Antibody variants against ethyl tert-butyl ether degradation protein EthD

The target is EthD from Actinomycetes: MADKFIQIVFSNPLDGKDDEFNDWYDNVHIPDLLSIPGMLSAQRYNLKDAQIYHAEGSTAPAHRYAVIYEMEGDVNAILGKIQEGVAAGQITMADCLDMSSWQLSFWTARSSEVNA

The starting antibody Fv, with each chain numbered sequentially: VH: EVQLVESGGGLVQPGGSLRLSCAASGFTFSDHDMNWVRQAPGKGLEWVGEIQGEFFYYTTHYAESVKGRFTISRDDSKNSLYLQMNSLKTEDTAVYYCARIPNWLLELFFNKRSPMPWGQGTTVTVSS VL: DIVMTQTPLSLSVTPGQPASISCKSSQSLHIYFGMDVLNWVLQKPGQSPQRLIYEATNRDSGVPDRFSGSGSGTDFTLKISRVEAEDVGVYYCMQNLRGVTFGQGTKLEIK

The two are predicted to dock like this:
């Protein structure tokens, strides 16, 4: 069985670029990435507003958008294929992305899914 | 201080072989892609090839002019880069530099920009 | 392979005058806003190459502000606002998006 894991990416568009960012992400970026062997699925998320973010002394979330990718195989090999795709013009990065805010991490399951 | 020091150059006949070395210090060698670049007498800079660091599994890439004849390798335990040159031709006569040329994807991922150090070069002369 | 084409190949400049070097790539070097994978490298007489500009527009540490890079995509320019005697050497544009390729070089001389 292939070794499955997830990638979580937090990101923001540049100021005022949300529509362009979401259009690129949904219609260009995710399809391009899912064409890479080892990329299994992607689901994008909006930051849900919550009253706790507005409490006195709280630190507001730094990101308005997230994506969770389901992946399998070797993460470094997949990153290498992404680099090749960008260099060949097959994967397009967008000018509307705020790379200074970009955060990503990889996670393996600690447990089976637990349901209520 | 980052240092790169090439060695192993010399005179060799066409069809011969030669092995160049590059000793690296002052940085975590295994984290970085390493490159060979050459310069024929009176000519411009020409990339020979690269070997990637541990992150990309030491993958090698070569200029078309040297494919099949040259092999790049590294020994991270010795902080050393190597260039094995076989079936040498007179047009391989050059000063050979080792260089640490940054990987643009890793620079984005780490949000860091690194210097591009070069060694002093070692001279290879291929002549009858 | 990404081909890099420089013009002019030789440039003779009176001290204090500006200089401009053009570089064109056969493929776009643009990744995202503010990043084109294009470098300018100087080789002074008898020395190893040294990088001046990275990502098309950013000066390396210790590089005088009379050097500036501009351009994006396939067309790039290095400018020296006031040439000095120490600027003599050969200037190369260099891409490292896919492998590494250099332009032919531009030899800068003082007239």
């Amino acid at each position: 069985m292939a070794d499955k894991f997830i990638q979580i990416v937090f990101s923001n568009p540049l100021d005022g670029k949300d529509d362009e960012f979401n259009d690129w992400y949904d219609n260009v970026h995710i399809p391009d990435l899912l064409s890479i062997p080892g990329m299994l699925s992607a689901q994008r998320y909006n930051l849900k507003d919550a009253q706790i973010y507005h409490a006195e002394g709280s630190t507001a979330p730094a990101h308005r958008y997230a994506v969770i990718y389901e992946m399998e195989g070797d993460v470094n090999a997949i990153l290498g294929k992404i680099q090749e795709g960008v260099a060949a013009g097959q994967i397009t990065m967008a000018d509307c992305l705020d790379m200074s805010s970009w955060q990503l991490s990889f996670w393996t399951a600690r447990s089976s899914e637990v349901n209520a | 201080e980052v240092q790169l020091v090439e060695s192993g150059g010399g005179l060799v006949q066409p069809g011969g072989s030669l092995r160049l070395s590059c000793a690296a210090s002052g940085f975590t060698f295994s984290d970085h892609d390493m490159n060979w670049v050459r310069q024929a007498p009176g000519k411009g800079l020409e990339w020979v090839g690269e070997i990637q660091g541990e992150f990309f599994y030491y993958t090698t890439h070569y200029a078309e002019s040297v494919k099949g004849r040259f092999t790049i390798s590294r020994d991270d335990s010795k902080n050393s880069l190597y260039l094995q040159m076989n079936s040498l031709k007179t047009e391989d006569t050059a000063v050979y530099y080792c260089a640490r040329i940054p990987n643009w994807l890793l620079e984005l991922f780490f949000n860091k920009r690194s210097p591009m150090p070069w060694g002093q070069g070692t001279t290879v002369t291929v002549s009858s | 392979d990404i081909v890099m084409t420089q013009t002019p190949l030789s440039l003779s400049v009176t001290p204090g005058q500006p200089a401009s070097i053009s570089c064109k790539s056969s493929q776009s070097l643009h990744i995202y806003f503010g990043m084109d994978v294009l470098n300018w490298v100087l080789q002074k007489p008898g020395q190893s190459p040294q990088r001046l500009i990275y990502e098309a527009t950013n000066r390396d540490s210790g590089v005088p502000d009379r050097f500036s890079g501009s351009g994006s995509g396939t067309d790039f320019t290095l400018k020296i606002s006031r040439v000095e005697a120490e600027d003599v050497g050969v200037y190369y544009c260099m891409q490292n998006l896919r492998g590494v390729t250099f332009g032919q070089g531009t030899k800068l001389e003082i007239k």

Every structure and every change in binding described here is a prediction, and none has been measured.

1. What does heavy L105F do, at a CDR-H3 position where leucine rests against the target's Q83? Predicted affinity rises sharply. The phenylalanine keeps that contact and also reaches L79 and I82 on the same target helix, while heavy F56 and heavy W104 pick up target Q83 and A87, respectively. The larger ring probably covers a hydrophobic patch that leucine leaves open. This variant becomes the template, the best design so far and the base for further mutations.

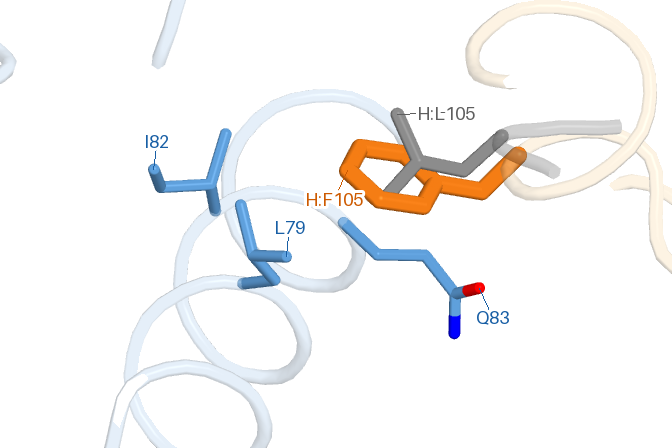
Heavy L105F is shown with the old side chain in gray, the new one in orange, and target L79, I82 and Q83 in blue. Dashes in these pictures mark polar contacts in a single prediction; the discussion ignores those that don't recur across predictions.

2. Light R98, in CDR-L3, lies against target A87 and A88, so how does light R98Y fare? Predicted affinity falls, and the template keeps its arginine. The tyrosine touches A87 but loses A88. A rigid ring may fit less easily than a flexible chain against these small alanines near the end of the helix.

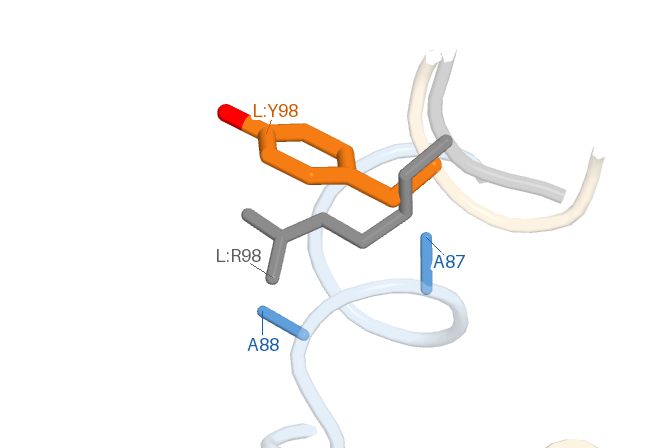
Light R98Y is shown beside target A87 and A88.

3. In CDR-L1, light Y32 contacts target A94, D95, L97 and M99, and hydrogen-bonds to the backbone of the last two. What follows from light Y32E? A steep fall in predicted affinity rules the variant out. The glutamate touches target M93 and sits close to the negatively charged D95, which loses its hydrogen bond from light H30. Repulsion between like charges is a likely cause, compounded by the loss of the tyrosine's contacts.

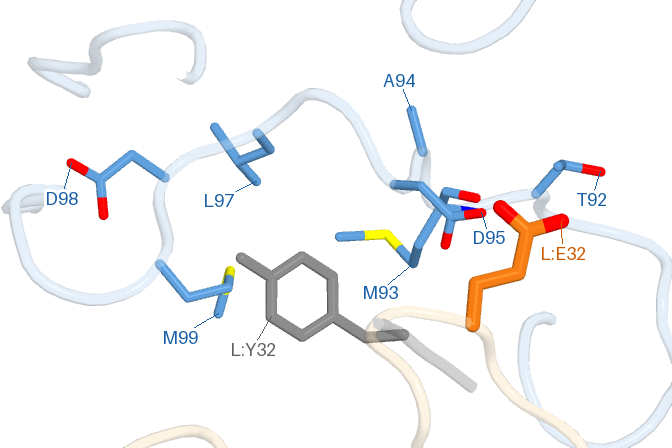
Light Y32E appears with target residues including M93, A94, D95, L97 and M99.

4. What happens when light R98M replaces the arginine beside target A87 and A88 with an uncharged chain? Predicted affinity holds about level, and the template stays. Methionine touches only A87, just as tyrosine does, so losing A88 cannot by itself explain the tyrosine's result. Flexibility seems to matter more here than positive charge.

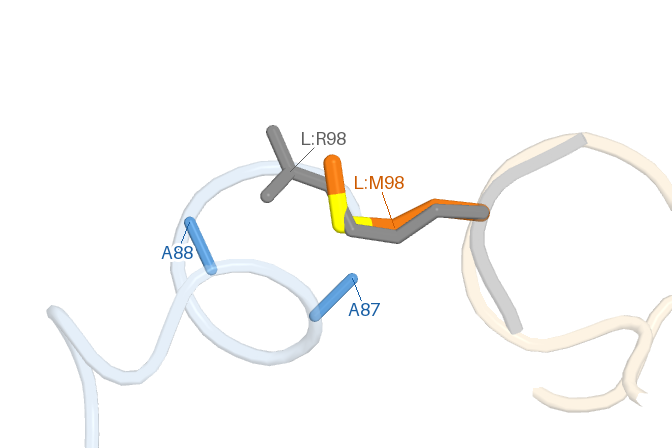
Light R98M is drawn next to target A87 and A88.

5. Light I31 sits against target V86 in the template. How does this CDR-L1 position respond to light I31Y? Predicted affinity falls a long way, so isoleucine remains. The tyrosine only grazes target V86 and M93, and across the interface heavy F55 loses its packing against target N76 and L79. The bulky ring may fit poorly enough to shift the way the whole antibody sits.

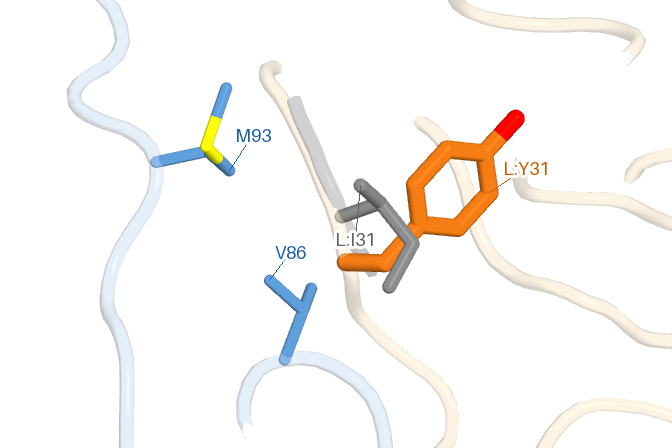
Light I31Y is shown with target V86 and M93.

6. Light R98K keeps the positive charge next to target A87 and A88 on a somewhat shorter chain. Does that make a difference? Predicted affinity hardly moves, and the template is unchanged. Lysine makes only a faint contact with A87, which suggests that the arginine's close fit against the alanines contributes little.

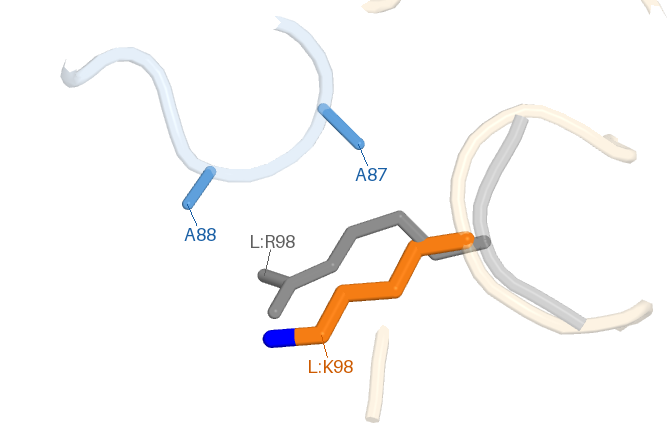
Target A87 and A88 are drawn alongside light R98K.

7. Heavy F105 lies across target L79, I82 and Q83. What comes of heavy F105Q? Predicted affinity falls sharply, and phenylalanine stays. The variant cannot be placed on the target with confidence, so there are no new contacts to interpret. A polar amide is probably a poor partner for leucine and isoleucine, whose side chains offer it no hydrogen bonds in return for the water it gives up.

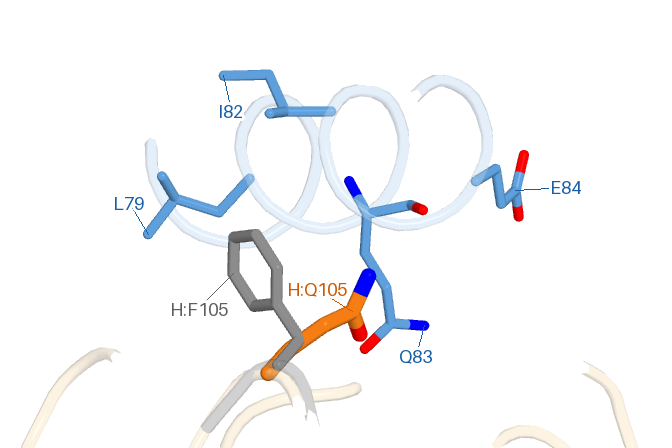
Heavy F105Q is laid onto the template's pose, with target L79, I82, Q83 and E84.

8. In CDR-H2, heavy Y57 hydrogen-bonds to target D74 and leans on D74 and N76, while light R98 meets target A87 and A88. Where does heavy Y57M + light R98M land? Predicted affinity is about the same, and neither mutation is kept. Heavy M57 touches target A77 instead, and light M98 retains A87. Since light R98M alone is also neutral, the hydrogen bond to D74 appears dispensable, perhaps because water can replace it.

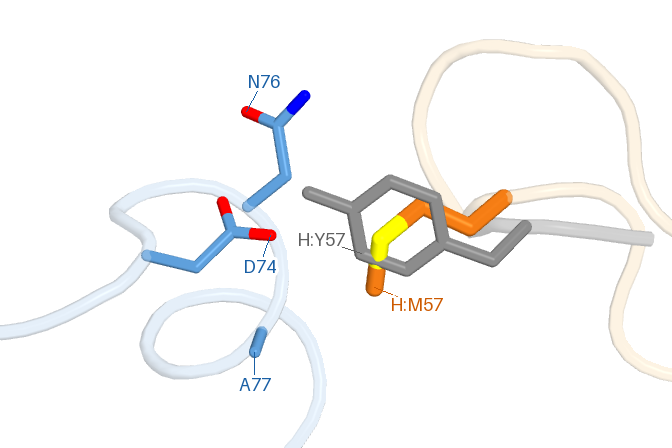
Heavy Y57M is shown near target D74, N76 and A77.

9. Heavy F55 touches target N76 and L79, light F33 touches target D95, and they form backbone hydrogen bonds with N76 and D95, respectively. What is the effect of heavy F55D + light F33Y? The pair is set aside because predicted affinity falls. Light Y33 preserves its position's contacts, but heavy D55 scarcely reaches N76, and heavy N103 loses a hydrogen bond to target Q83. Trading a ring beside L79 for a short charged group is the likelier cause, though neither mutation is tested alone.

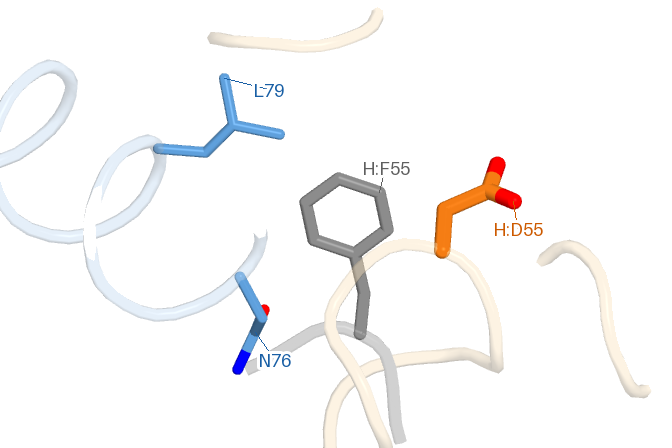
Heavy F55D appears beside target N76 and L79.

10. Light Y32 spans target A94, D95, L97 and M99, with hydrogen bonds to the target's backbone, and light F33 adjoins D95. What if light Y32I + light F33L makes both side chains aliphatic? Predicted affinity rises, making this the new template. Light I32 contacts A94, L97 and M99 without the tyrosine's hydrogen bonds, light L33 keeps the packing and backbone hydrogen bond with D95, and heavy F109 gains target W102. Smaller hydrophobic groups may settle more comfortably along this loop, but the credit cannot be divided between the mutations.

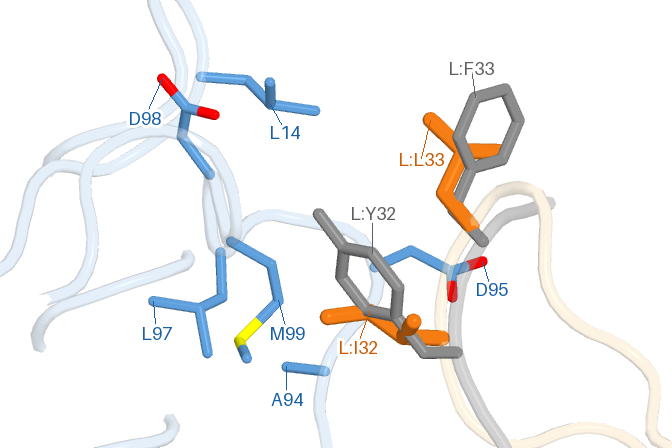
Light Y32I + light F33L is shown with target L14, A94, D95, L97, D98 and M99.

11. Heavy W104 covers Q83, V86 and A87 on the target helix. How does a similar exchange of ring for aliphatic chain, heavy W104I, turn out? Here predicted affinity falls steeply, and the template retains tryptophan. Isoleucine finds no consistent contact with the target, and heavy F55 loses its backbone hydrogen bond to target N76. The broad indole probably bridges turns of the helix that a short branched chain cannot span.

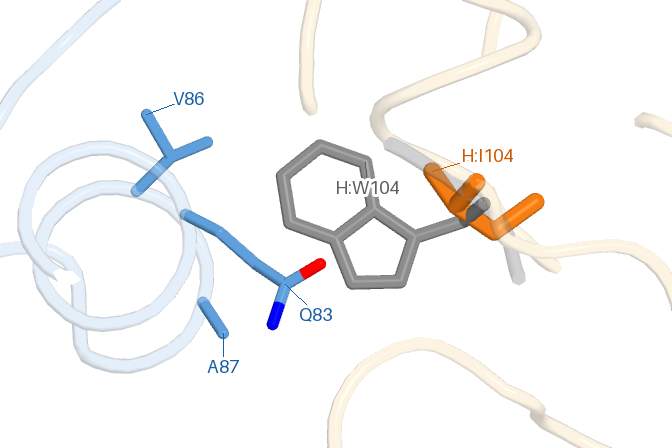
Heavy W104I is drawn with target Q83, V86 and A87.

12. With heavy F55 against target N76 and L79, and heavy L108 against target M99, what does heavy F55Y + heavy L108Y bring? It brings a fall in predicted affinity, and both mutations are dropped. Heavy Y55 only brushes N76, without the former backbone hydrogen bond, and heavy Y108 is just as loose against M99. One or both sites may lack room for tyrosine's bulk or a partner for its hydroxyl; this pair cannot tell us which.

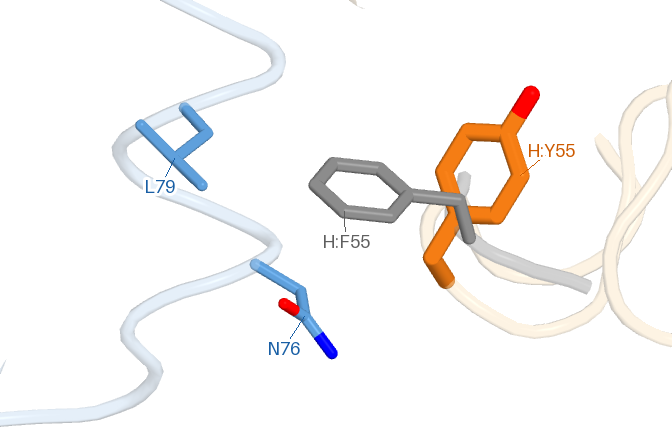
Target N76 and L79 are shown around heavy F55Y.

13. Heavy F109, in CDR-H3, reaches target L79, W102 and L104. What should we expect of heavy F109L? Predicted affinity rises, and the variant takes over as the template. Leucine keeps only the contact with W102, so the contacts do not explain the gain. The smaller side chain might relieve crowding in the loop, a reminder that touching more of the target need not mean fitting it better.

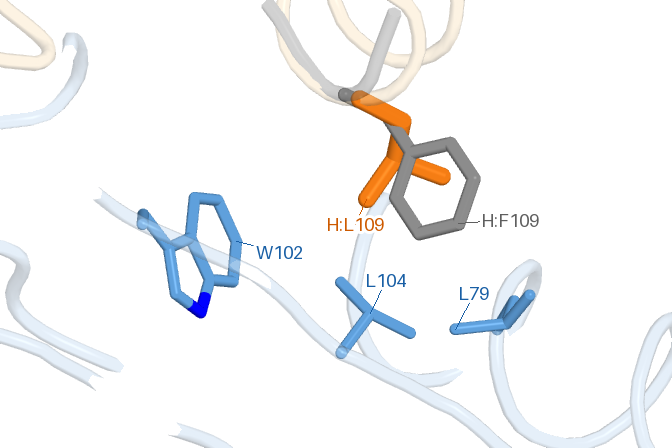
Heavy F109L appears with target L79, W102 and L104.

14. Heavy F105 still rests on target L79, I82 and Q83. How does heavy F105Q behave now that CDR-H3 and CDR-L1 have changed? Once more predicted affinity falls heavily, leaving the template as it is. No reliable binding arrangement emerges for this variant either. The gains made elsewhere apparently cannot replace a hydrophobic anchor on the helix.

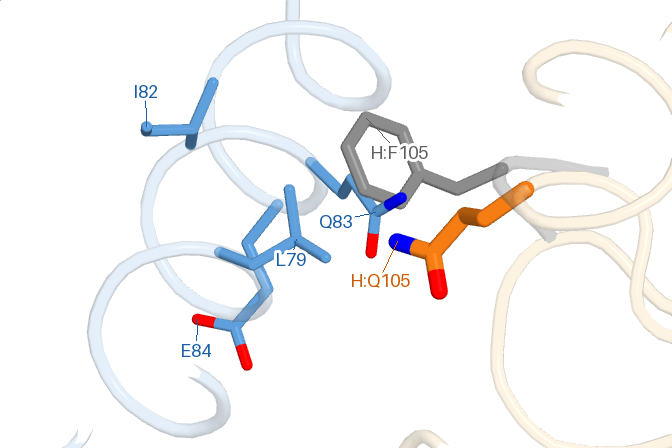
Heavy F105Q is shown with target L79, I82, Q83 and E84.

15. Heavy L108 contacts target M99. Does it matter if heavy L108I moves the branch of the side chain closer to the backbone? Predicted affinity is essentially unchanged, and leucine is retained. Isoleucine skims target M99 and W102, while heavy L109 loses its contact with W102. This part of the interface seems to tolerate somewhat looser hydrophobic packing.

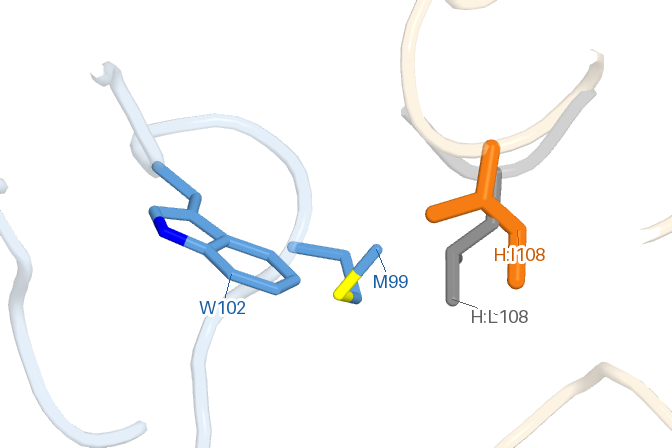
Heavy L108I is drawn beside target M99 and W102.

16. Light I32 nestles among target A94, L97 and M99. What does a small polar residue do there, in light I32T? Predicted affinity stays roughly where it is, and so the template keeps isoleucine. Threonine still touches M99 and adds a hydrogen bond to the backbone of A94, which may offset the lost packing. Its tolerance suggests that glutamate's trouble here comes from charge or shape more than from polarity itself.

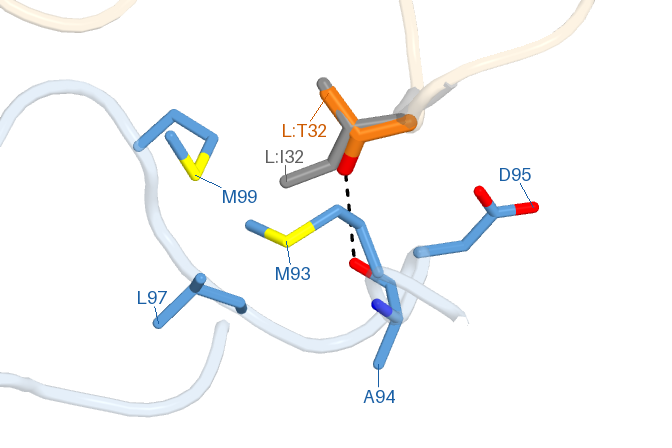
Light I32T appears among target M93, A94, D95, L97 and M99.

17. Light R98 continues to touch target A87 and A88. What does light R98M do on the present template? There is no appreciable change in predicted affinity, and arginine stays. Methionine again contacts A87 alone, consistent with a position that accepts flexible chains whether or not they are charged.

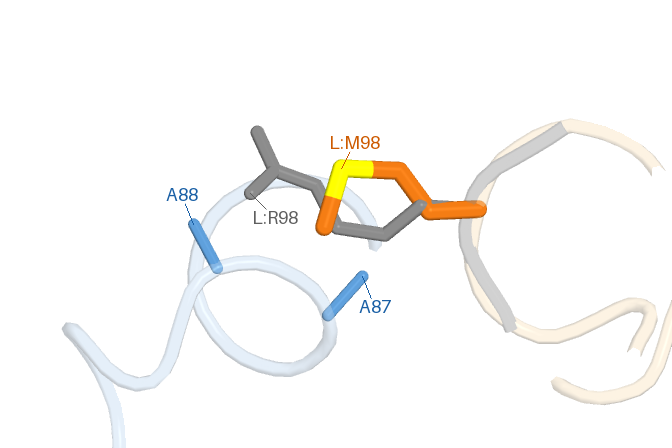
Light R98M is shown against target A87 and A88.

The best design overall is variant 13, which carries heavy L105F + heavy F109L + light Y32I + light F33L. Its predicted affinity is far above that of the start, and its interface is modelled with confidence.

Its sequence is: VH: EVQLVESGGGLVQPGGSLRLSCAASGFTFSDHDMNWVRQAPGKGLEWVGEIQGEFFYYTTHYAESVKGRFTISRDDSKNSLYLQMNSLKTEDTAVYYCARIPNWFLELLFNKRSPMPWGQGTTVTVSS VL: DIVMTQTPLSLSVTPGQPASISCKSSQSLHIILGMDVLNWVLQKPGQSPQRLIYEATNRDSGVPDRFSGSGSGTDFTLKISRVEAEDVGVYYCMQNLRGVTFGQGTKLEIK

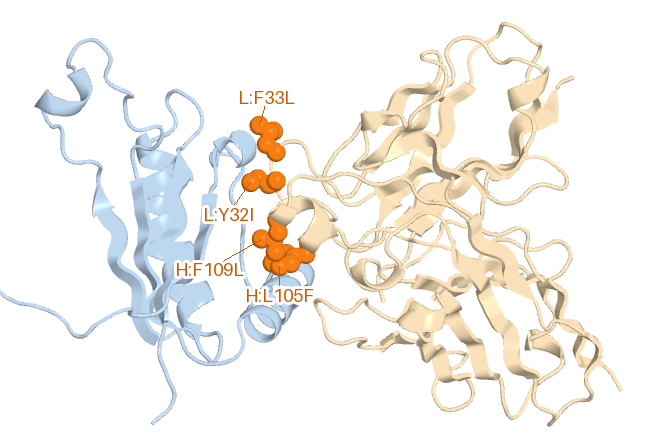
The whole final complex has the target in pale blue, the binder in pale orange, and the side chains that differ from the start as orange spheres.

What, then, does EthD want from a binder? Above all, the predictions favor large aromatic side chains on its helix: heavy F105 over target L79, I82 and Q83, and heavy W104 over target Q83, V86 and A87. Nearby, they prefer isoleucine to tyrosine at light 31. Along the target stretch from A94 to M99, they favor light I32 and light L33 as a pair over the aromatic originals, with threonine about as good at light 32. Leucine is preferred to phenylalanine at heavy 109, beside target W102. Heavy F55 looks worth keeping, although that evidence comes only from paired mutations.

The predictions leave room for methionine at heavy 57, isoleucine at heavy 108, and methionine or lysine at light 98. They argue against giving up the rings at heavy 104 and 105, placing tyrosine at light 31 or 98, and putting a negative charge at light 32, close to the target's D95.